Q: The target is the RCK N-terminal domain of KefB, a putative K(+) efflux antiporter from Alkalimonas amylolytica: QQHVVIAGFGRIGQGVAQFLQKEQVPYIGLDLDAARVKNARLADVPVFYADSTDPDTLIAVGLAKARLLVISHEDLSAALTTLRHARTLHPDLPVIVRTRDESHVAELRQAGATEVIP

The starting nanobody, numbered sequentially along its chain, is: EVQLVESGGGLVQPGGSLRLSCAASGFTFVWSIMSWVRQAPGKGLEWIGRIYALHDTDYNPSLQSLVTISRDNSKNTLYLQMNSLRAEDTATYYCARDANVGRGDFDYWGQGTTVTVSS

The two are predicted to dock like this:
Amino acid sequence: QQHVVIAGFGRIGQGVAQFLQKEQVPYIGLDLDAARVKNARLADVPVFYADSTDPDTLIAVGLAKARLLVISHEDLSAALTTLRHARTLHPDLPVIVRTRDESHVAELRQAGATEVIP
Amino acid sequence: EVQLVESGGGLVQPGGSLRLSCAASGFTFVWSIMSWVRQAPGKGLEWIGRIYALHDTDYNPSLQSLVTISRDNSKNTLYLQMNSLRAEDTATYYCARDANVGRGDFDYWGQGTTVTVSS
């Protein structure tokens, strides 16, 4: 295990994955965009059709044995819900939240994010 | 050895369309984020757009209506479709591999293919 879980596999998530591939760090991506997941399957990129706001999804992707969770949702509500479930499941897991702006950094830190990167 | 080879340039009339190709080798193309960049004669480099591994795209807003970037991961090939071409689109067009998205870091470049838009 010791993989990275990337919740949300849009442009930000794909950028994170590019870095992880370069560093040879294993990862699993989660996304609800069917076209992205189809393209991932065709390219053997490990992205699964799954809702990261569902705690059963986080259990299924092995969050308990992950080394890092990256939350890249554009929707603040989805990011907060994912973060709260991750903290329930793995209180000490490093969690990075990537956001488009600085407007919610304090809120995300209070919810348990290890780092918030606008 | 990383190689990027552009092709498909040439002379085209105003209003016409052209599709450029970039053949990639020497790296795992499917995991890459790729860009197109152009340089008009006597001008600086102008970023056109990028395509992510899973086909999401970002475009230079001033060119967005003119261009479409696509990729065929099974052929290790990047494409630039250009429509409604104007004389000001005359340039050398390069494909480049993005090293760090959003930082302007392109670690490998092709040699370029020249497009001339003229009557």

A: Every structure and binding effect here is computed, not measured.

Q: Is the nanobody expected to keep, gain or lose binding with Leu54Asn and Asp58Trp?

A: It is likely to lose a great deal. In CDR2, Leu54 nestles against target Phe9, Ala40, Val45 and nearby polar residues, while Asp58 forms a salt bridge with target Arg11. The variant cannot be placed reliably, but removing both a hydrophobic anchor and a charge pair plausibly hurts. The starting design remains the baseline.

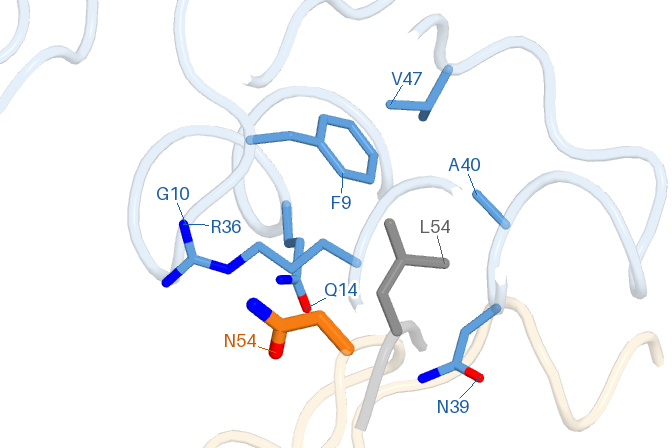
Leu54Asn near target Phe9, Gln14 and Asn39, with the old side chain gray, the new one orange and target residues blue. In every panel, a dashed line is a polar contact in that particular model; a bond that most other predictions lack is treated as absent in the text.

Q: After Leu54Tyr and Asp56Ile, should the binder attach better?

A: No, it should attach far less well. Asp56 hydrogen-bonds to target Gln14 and pairs with target Arg36, which an isoleucine side chain cannot do. Tyrosine may also crowd the space Leu54 fills, though no dependable structure shows this.

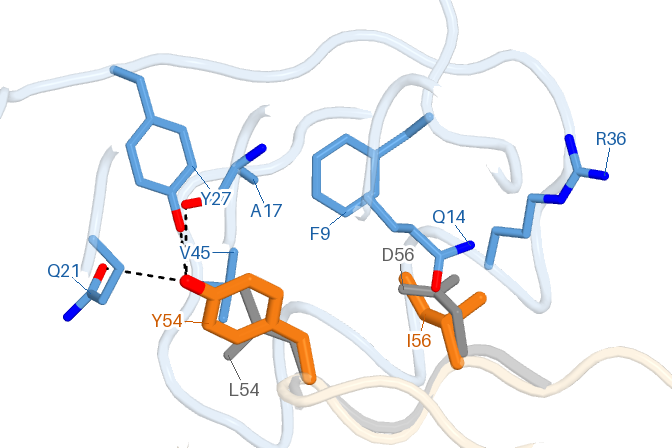
Leu54Tyr and Asp56Ile, old binder overlaid on the new pose, with target Phe9, Gln14 and Arg36.

Q: Should Phe29Asn with Ala53Val bind worse than the baseline?

A: No, it should bind slightly better, and both mutations carry forward. Position 29 has no stable contact either way, and Val53 keeps alanine's backbone hydrogen bond to target Gln14. Binder Trp31 gains packing against target Val45, which may help, although binder Arg97 approaches the similarly charged target Lys22.

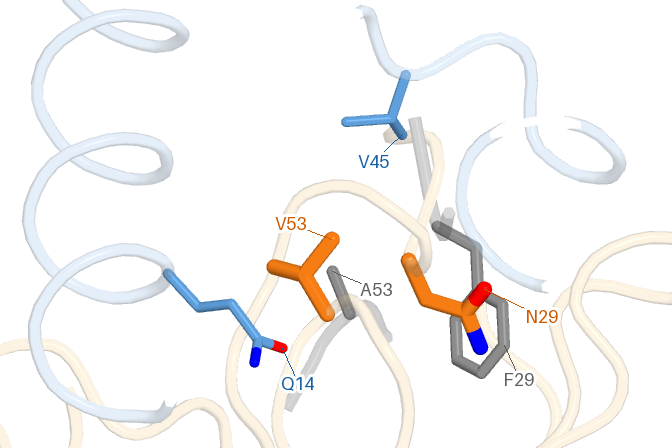
Ala53Val and Phe29Asn with target Gln14 and Val45.

Q: Is weaker binding expected from Tyr52Glu and Thr57Gln?

A: Yes, much weaker binding is predicted. Tyr52 rests against target Arg11 and Gln14, and Thr57 makes a backbone hydrogen bond to that arginine. The new arrangement is uncertain, but glutamate may be a poor substitute for a broad ring, even beside a positive charge.

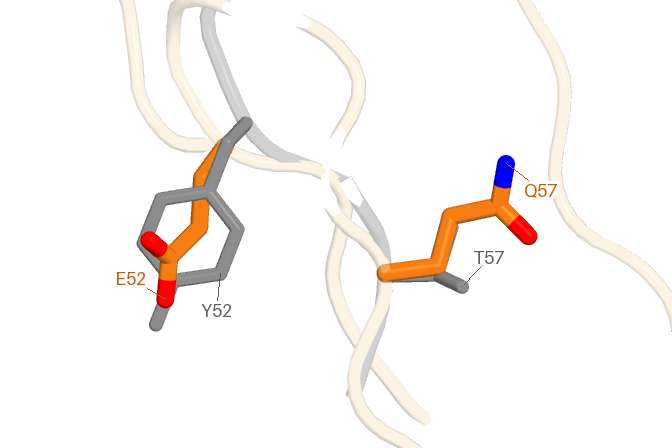
Tyr52Glu and Thr57Gln, old binder overlaid on the new pose.

Q: Up, down or flat: where does predicted binding go with Ser32Leu and Ala99Asn?

A: Up, making this the baseline. Both old residues only graze target Gln18. Leu32 packs against target Ala17, Gln18 and Val45 and adds a backbone hydrogen bond to Gln18, while Asn99 hydrogen-bonds to target Lys22. Binder Val53, Asn73 and Arg97 gain packing as Trp31 loses some. Either mutation could contribute.

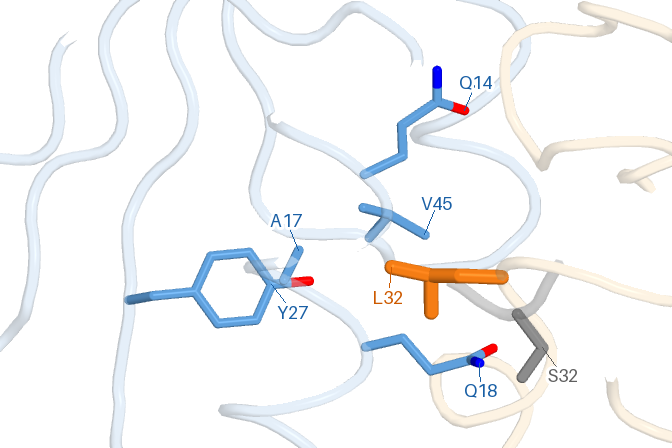
Ser32Leu, old binder overlaid on the new pose, with target Ala17, Gln18 and Val45.

Q: What is the predicted effect of Asn29Phe and Asn99Lys?

A: Decline, and a steep one. Phe29 finds no lasting contact, and Lys99 gives up the hydrogen bond to target Lys22. The binder shifts, and although its Trp31 regains packing, Leu32 loses its hold on target Ala17 and Gln18, which may explain part of the drop.

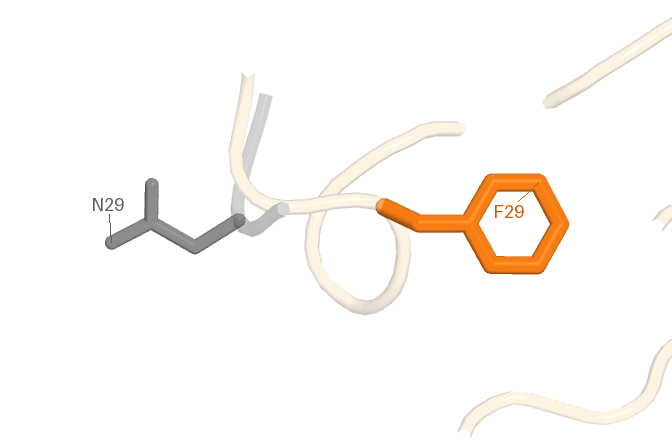
Asn29Phe, old binder overlaid on the new pose.

Q: Is binding likely to be kept, gained or lost with Trp31Lys, Asn99Lys and Asn100Asp?

A: Some is likely to be lost. Neither Lys31 nor Asp100 engages the target steadily. Lys99 replaces a hydrogen bond to target Lys22 with a potentially repulsive positive charge, and binder Leu32 loses its backbone bond to target Gln18.

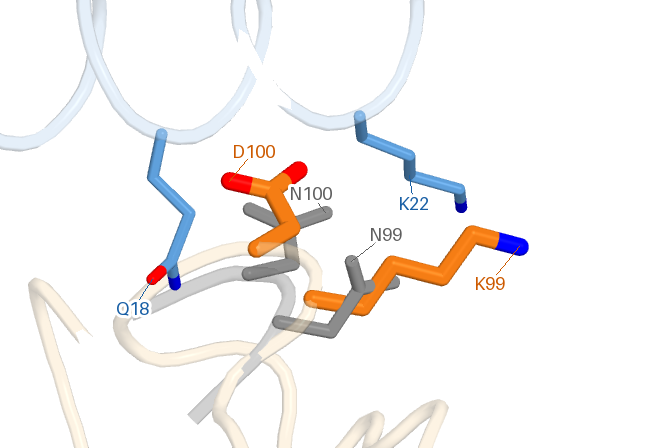
Asn99Lys and Asn100Asp with target Gln18 and Lys22.

Q: Should the binder attach better after Asn29Met and Tyr52Leu?

A: No, far poorer attachment is predicted. Asn29 only brushes target Gln21 and Ala43, whereas Tyr52 lies against target Arg11 and Gln14. Leucine lacks the aromatic face that suits arginine, a possible cause, though the variant has no trustworthy placement.

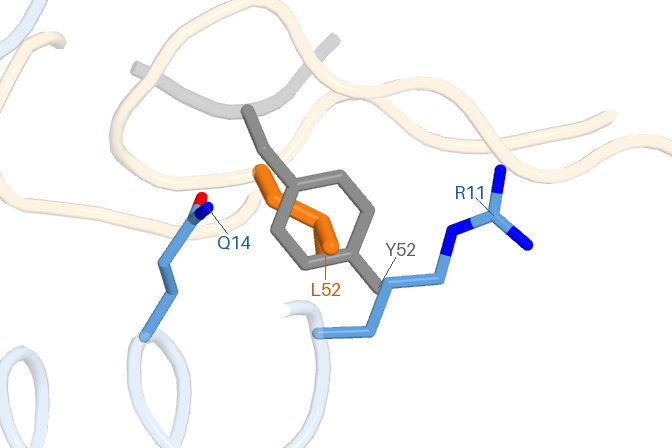
Tyr52Leu with target Arg11 and Gln14.

Q: Should Trp31Lys, Ile33Phe and Asn99Lys together bind worse than the baseline?

A: Yes, they should bind far worse. Trp31 skims target Gln18, Ile33 packs and makes a backbone hydrogen bond there, and Asn99 bonds to target Lys22. Added bulk or positive charge could disturb this helical patch, but the new contacts are unresolved.

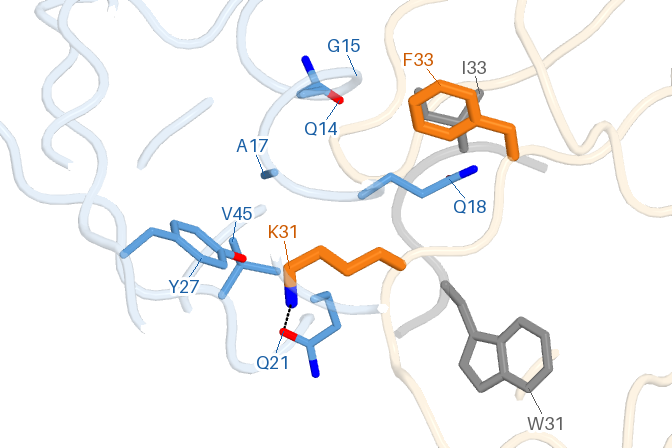
Trp31Lys and Ile33Phe with target Gln14, Gln18 and Gln21.

Q: Is the variant with Asn29Phe and Val30Arg expected to bind less well than the baseline?

A: Yes, weaker binding is expected. Arg30 reaches target Ala43, packing against it and hydrogen-bonding to its backbone, while Phe29 has no stable partner. However, binder Leu32 loses contacts with target Ala17 and Gln18, and binder Val53 leaves target Val45. Those losses may outweigh the gains.

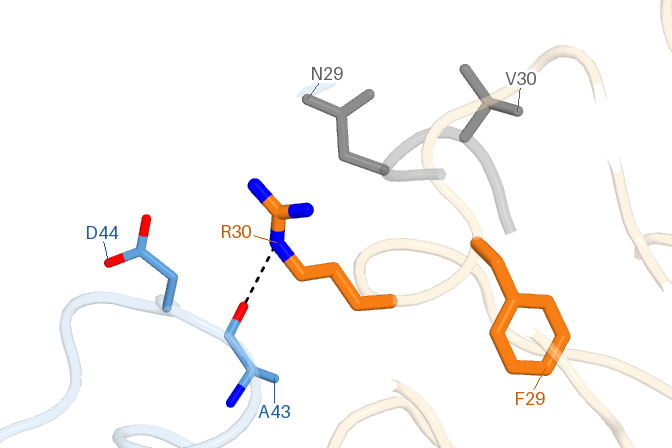
Val30Arg and Asn29Phe, old binder overlaid on the new pose, with target Ala43 and Asp44.

Q: Do Leu32Tyr and Leu54Phe send computed binding up, down or neither?

A: Sharply down. Leu32 sits against target Ala17, Gln18 and Val45, and Leu54 against target Phe9, Gln14, Arg36 and Ala40. A ring may fit poorly at either site, but no convincing complex emerges to show which.

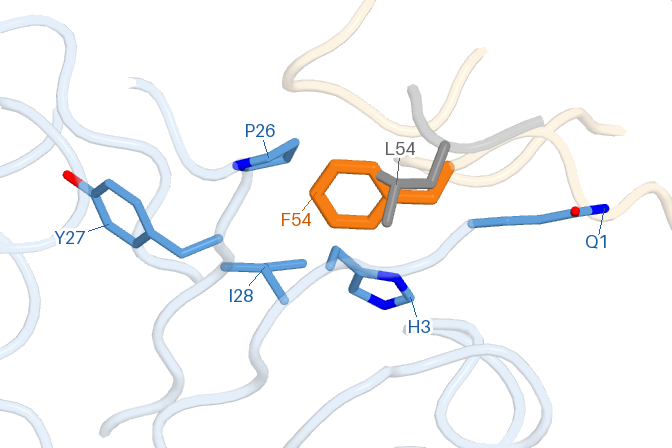
Leu54Phe, old binder overlaid on the new pose, with target Pro26, Tyr27 and Ile28.

Q: What word describes the expected effect of Asn29Phe, Trp31Lys and Leu32Ser?

A: Improvement, though slight, and this becomes the baseline. Phe29 and Ser32, both starting residues, make no persistent contact, and Lys31 lightly touches target Gln21, Ala43 and Asp44. The binder shifts, its Asn99 and Val101 gaining backbone hydrogen bonds to target Lys22 and Gln18 respectively. Yet Leu32's packing disappears, as does a salt bridge from binder Asp56 to target Arg11, so the contacts do not clearly explain the gain.

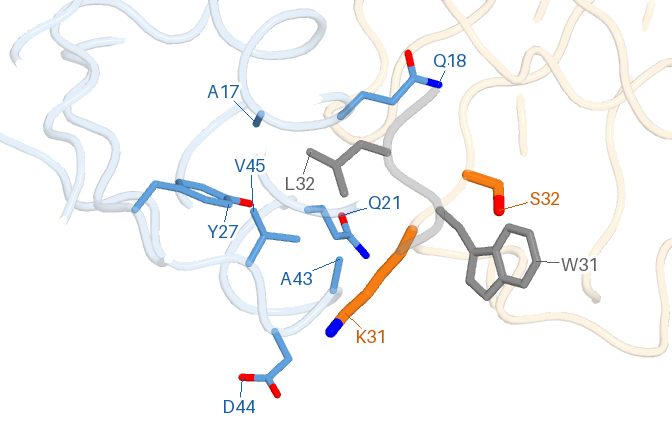
Leu32Ser and Trp31Lys with target Gln18, Gln21, Asp44 and Val45.

Q: Is the variant with Ile33His and Asp56Ser expected to keep, gain or lose binding?

A: It is likely to lose heavily. Ile33 leans on target Gln18, and Asp56 engages target Arg11, Gln14 and Arg36. Histidine changes the shape and polarity, and serine cannot form a salt bridge. Either could matter, as the modelled placement is unreliable.

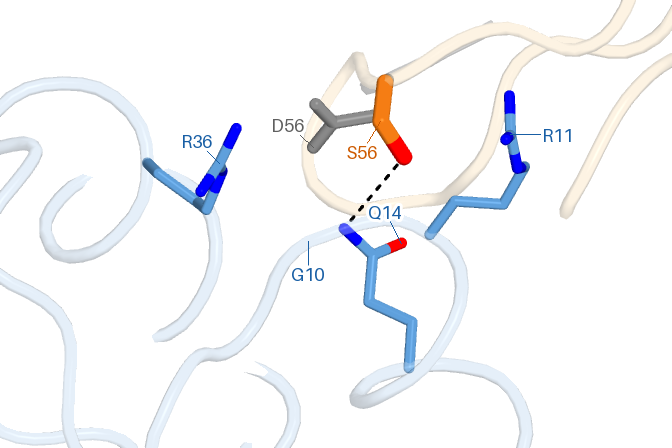
Asp56Ser with target Arg11, Gln14 and Arg36.

Q: After Tyr52Asn and Asp98Tyr, is attachment predicted to improve?

A: No, it is predicted to weaken greatly. The ring against target Arg11 and Gln14 is removed again, and a bulky residue at 98 might disturb that position's backbone hydrogen bond to target Gln18. Without a settled structure, both remain inferences.

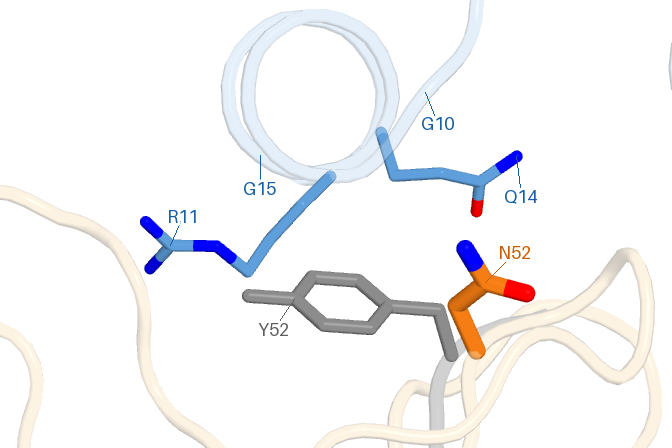
Tyr52Asn with target Arg11, Gln14 and Gly15.

Q: Should Leu54Met with Asp56Tyr bind worse than the baseline?

A: Yes, it should be far worse. Methionine stays hydrophobic but lacks the branched shape Leu54 presents to target Phe9 and Ala40, while tyrosine removes the charge facing target Arg36. The resulting geometry is uncertain, and methionine alone might behave differently.

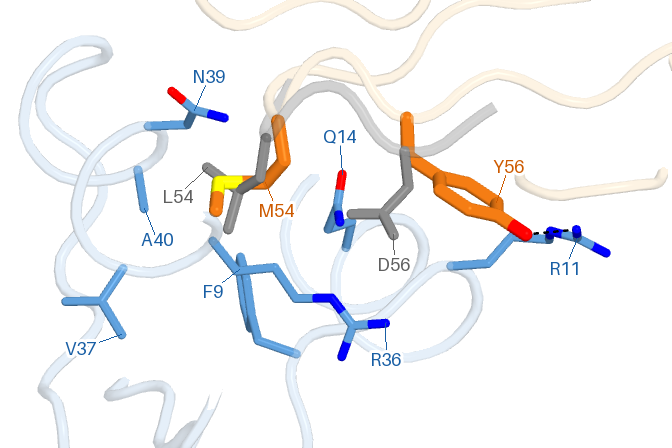
Leu54Met and Asp56Tyr with target Phe9, Arg11, Arg36 and Ala40.

Q: Are Lys31Asn and Asn99Lys expected to weaken binding?

A: Yes, far weaker binding is predicted. Position 31 still only grazes the target around Gln21 and Ala43, and position 99 retains its backbone hydrogen bond to target Lys22. These contacts do not account for so large a drop.

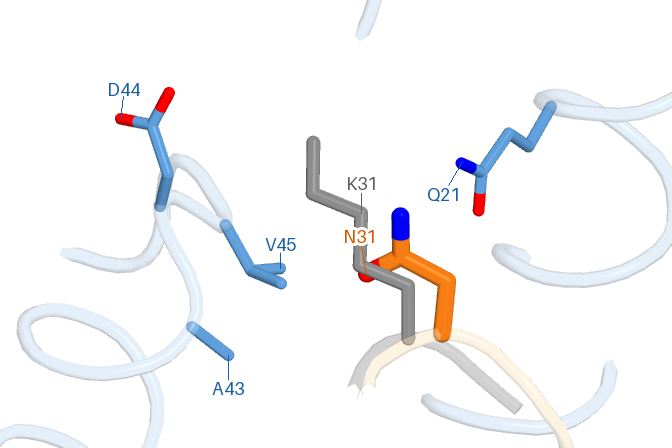
Lys31Asn with target Gln21, Ala43, Asp44 and Val45.

Q: Up, down or flat: what is the prediction for Ile33Val and His55Gln?

A: Down. The shorter Val33 scarcely reaches target Gln18, while Gln55 preserves histidine's packing against target Asn39. Binder Val53 also loses its backbone bond to target Gln14, suggesting a looser fit along that helix.

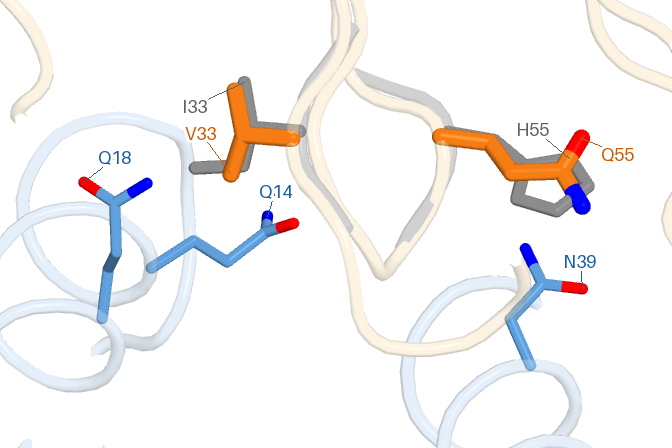
His55Gln and Ile33Val with target Gln14, Gln18 and Asn39.

Q: What is expected from Asn99Lys and Gly102Phe?

A: Improvement, and both join the baseline. Where glycine has no regular contact, Phe102 in CDR3 lies against target Gly15 and Val16. A helix surface left open by glycine can accommodate a ring. That packing may offset placing Lys99 near the positive target Lys22, although neither mutation is tested alone.

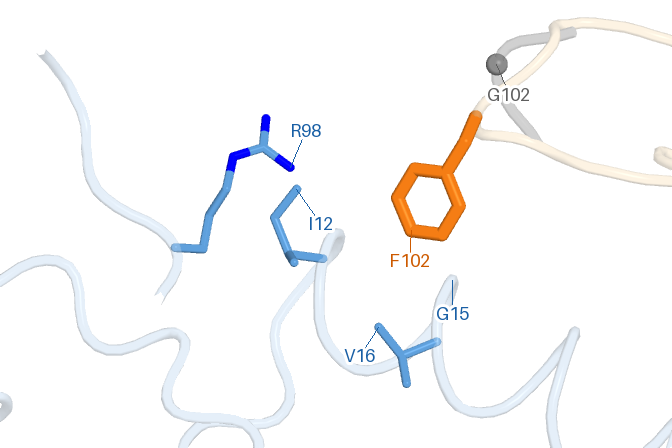
Gly102Phe with target Ile12, Gly15, Val16 and Arg98.

Q: Are Ile33Gln and Val53Leu likely to keep, gain or lose binding?

A: They are likely to lose binding. Gln33 trades packing against target Gln18 for a hydrogen bond to the backbone of target Gln14. Leu53 adds packing against target Gln14 and Val45, and binder Phe102 reaches target Ile12 and Arg98. But binder Lys31 leaves target Asp44, and binder Val101 loses its backbone bond to target Gln18. The additions apparently fail to compensate.

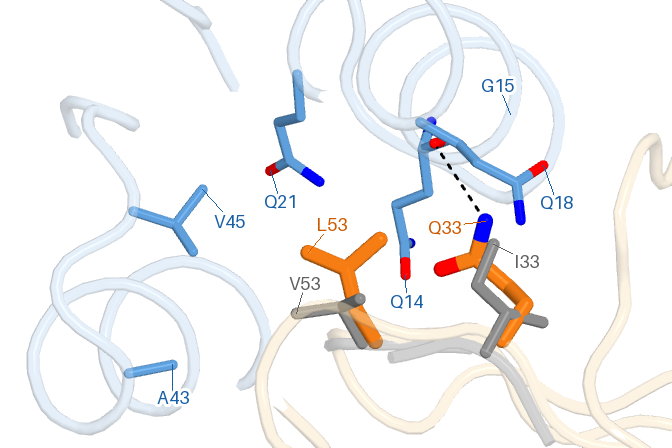
Val53Leu and Ile33Gln with target Gln14, Gln18 and Val45.

Q: Which design ranks best overall?

A: The one carrying Trp31Lys, Ala53Val, Ala99Lys and Gly102Phe, predicted to bind far better than the start: EVQLVESGGGLVQPGGSLRLSCAASGFTFVKSIMSWVRQAPGKGLEWIGRIYVLHDTDYNPSLQSLVTISRDNSKNTLYLQMNSLRAEDTATYYCARDKNVFRGDFDYWGQGTTVTVSS

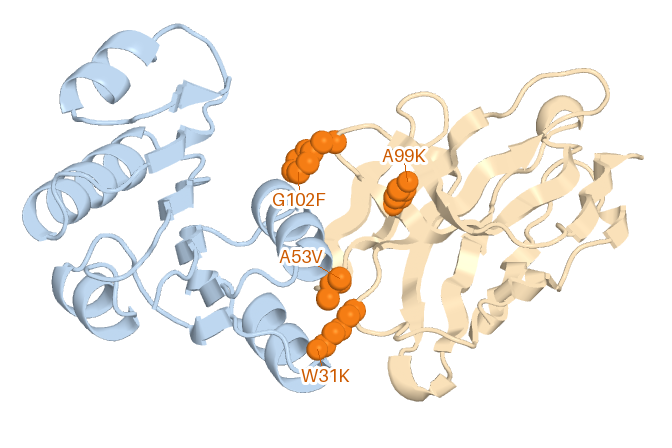
The final complex, target pale blue and binder pale orange, with side chains that differ from the start as orange spheres.

Q: What does this target want from a binder?

A: The predictions favor a CDR2 with aromatic Tyr52 against target Arg11 and Gln14, branched hydrophobic Leu54 against target Phe9 and Ala40, and acidic Asp56 and Asp58 facing target Arg36 and Arg11 respectively. They also favor binder Ile33 packed against target Gln18, backbone hydrogen bonds from CDR3 to that glutamine, and a design with a ring at 102 over target Gly15 and Val16.

Binder positions 29, 31, 32 and 99 depend more on context, with Lys99 appearing in both poorer variants and the best. The predictions argue against replacing Ile33, Tyr52 or Leu54, or removing the CDR2 acids, though these mutations always come with others, so individual effects are inferred. They also discourage adding contacts at the expense of those already holding target Gln18.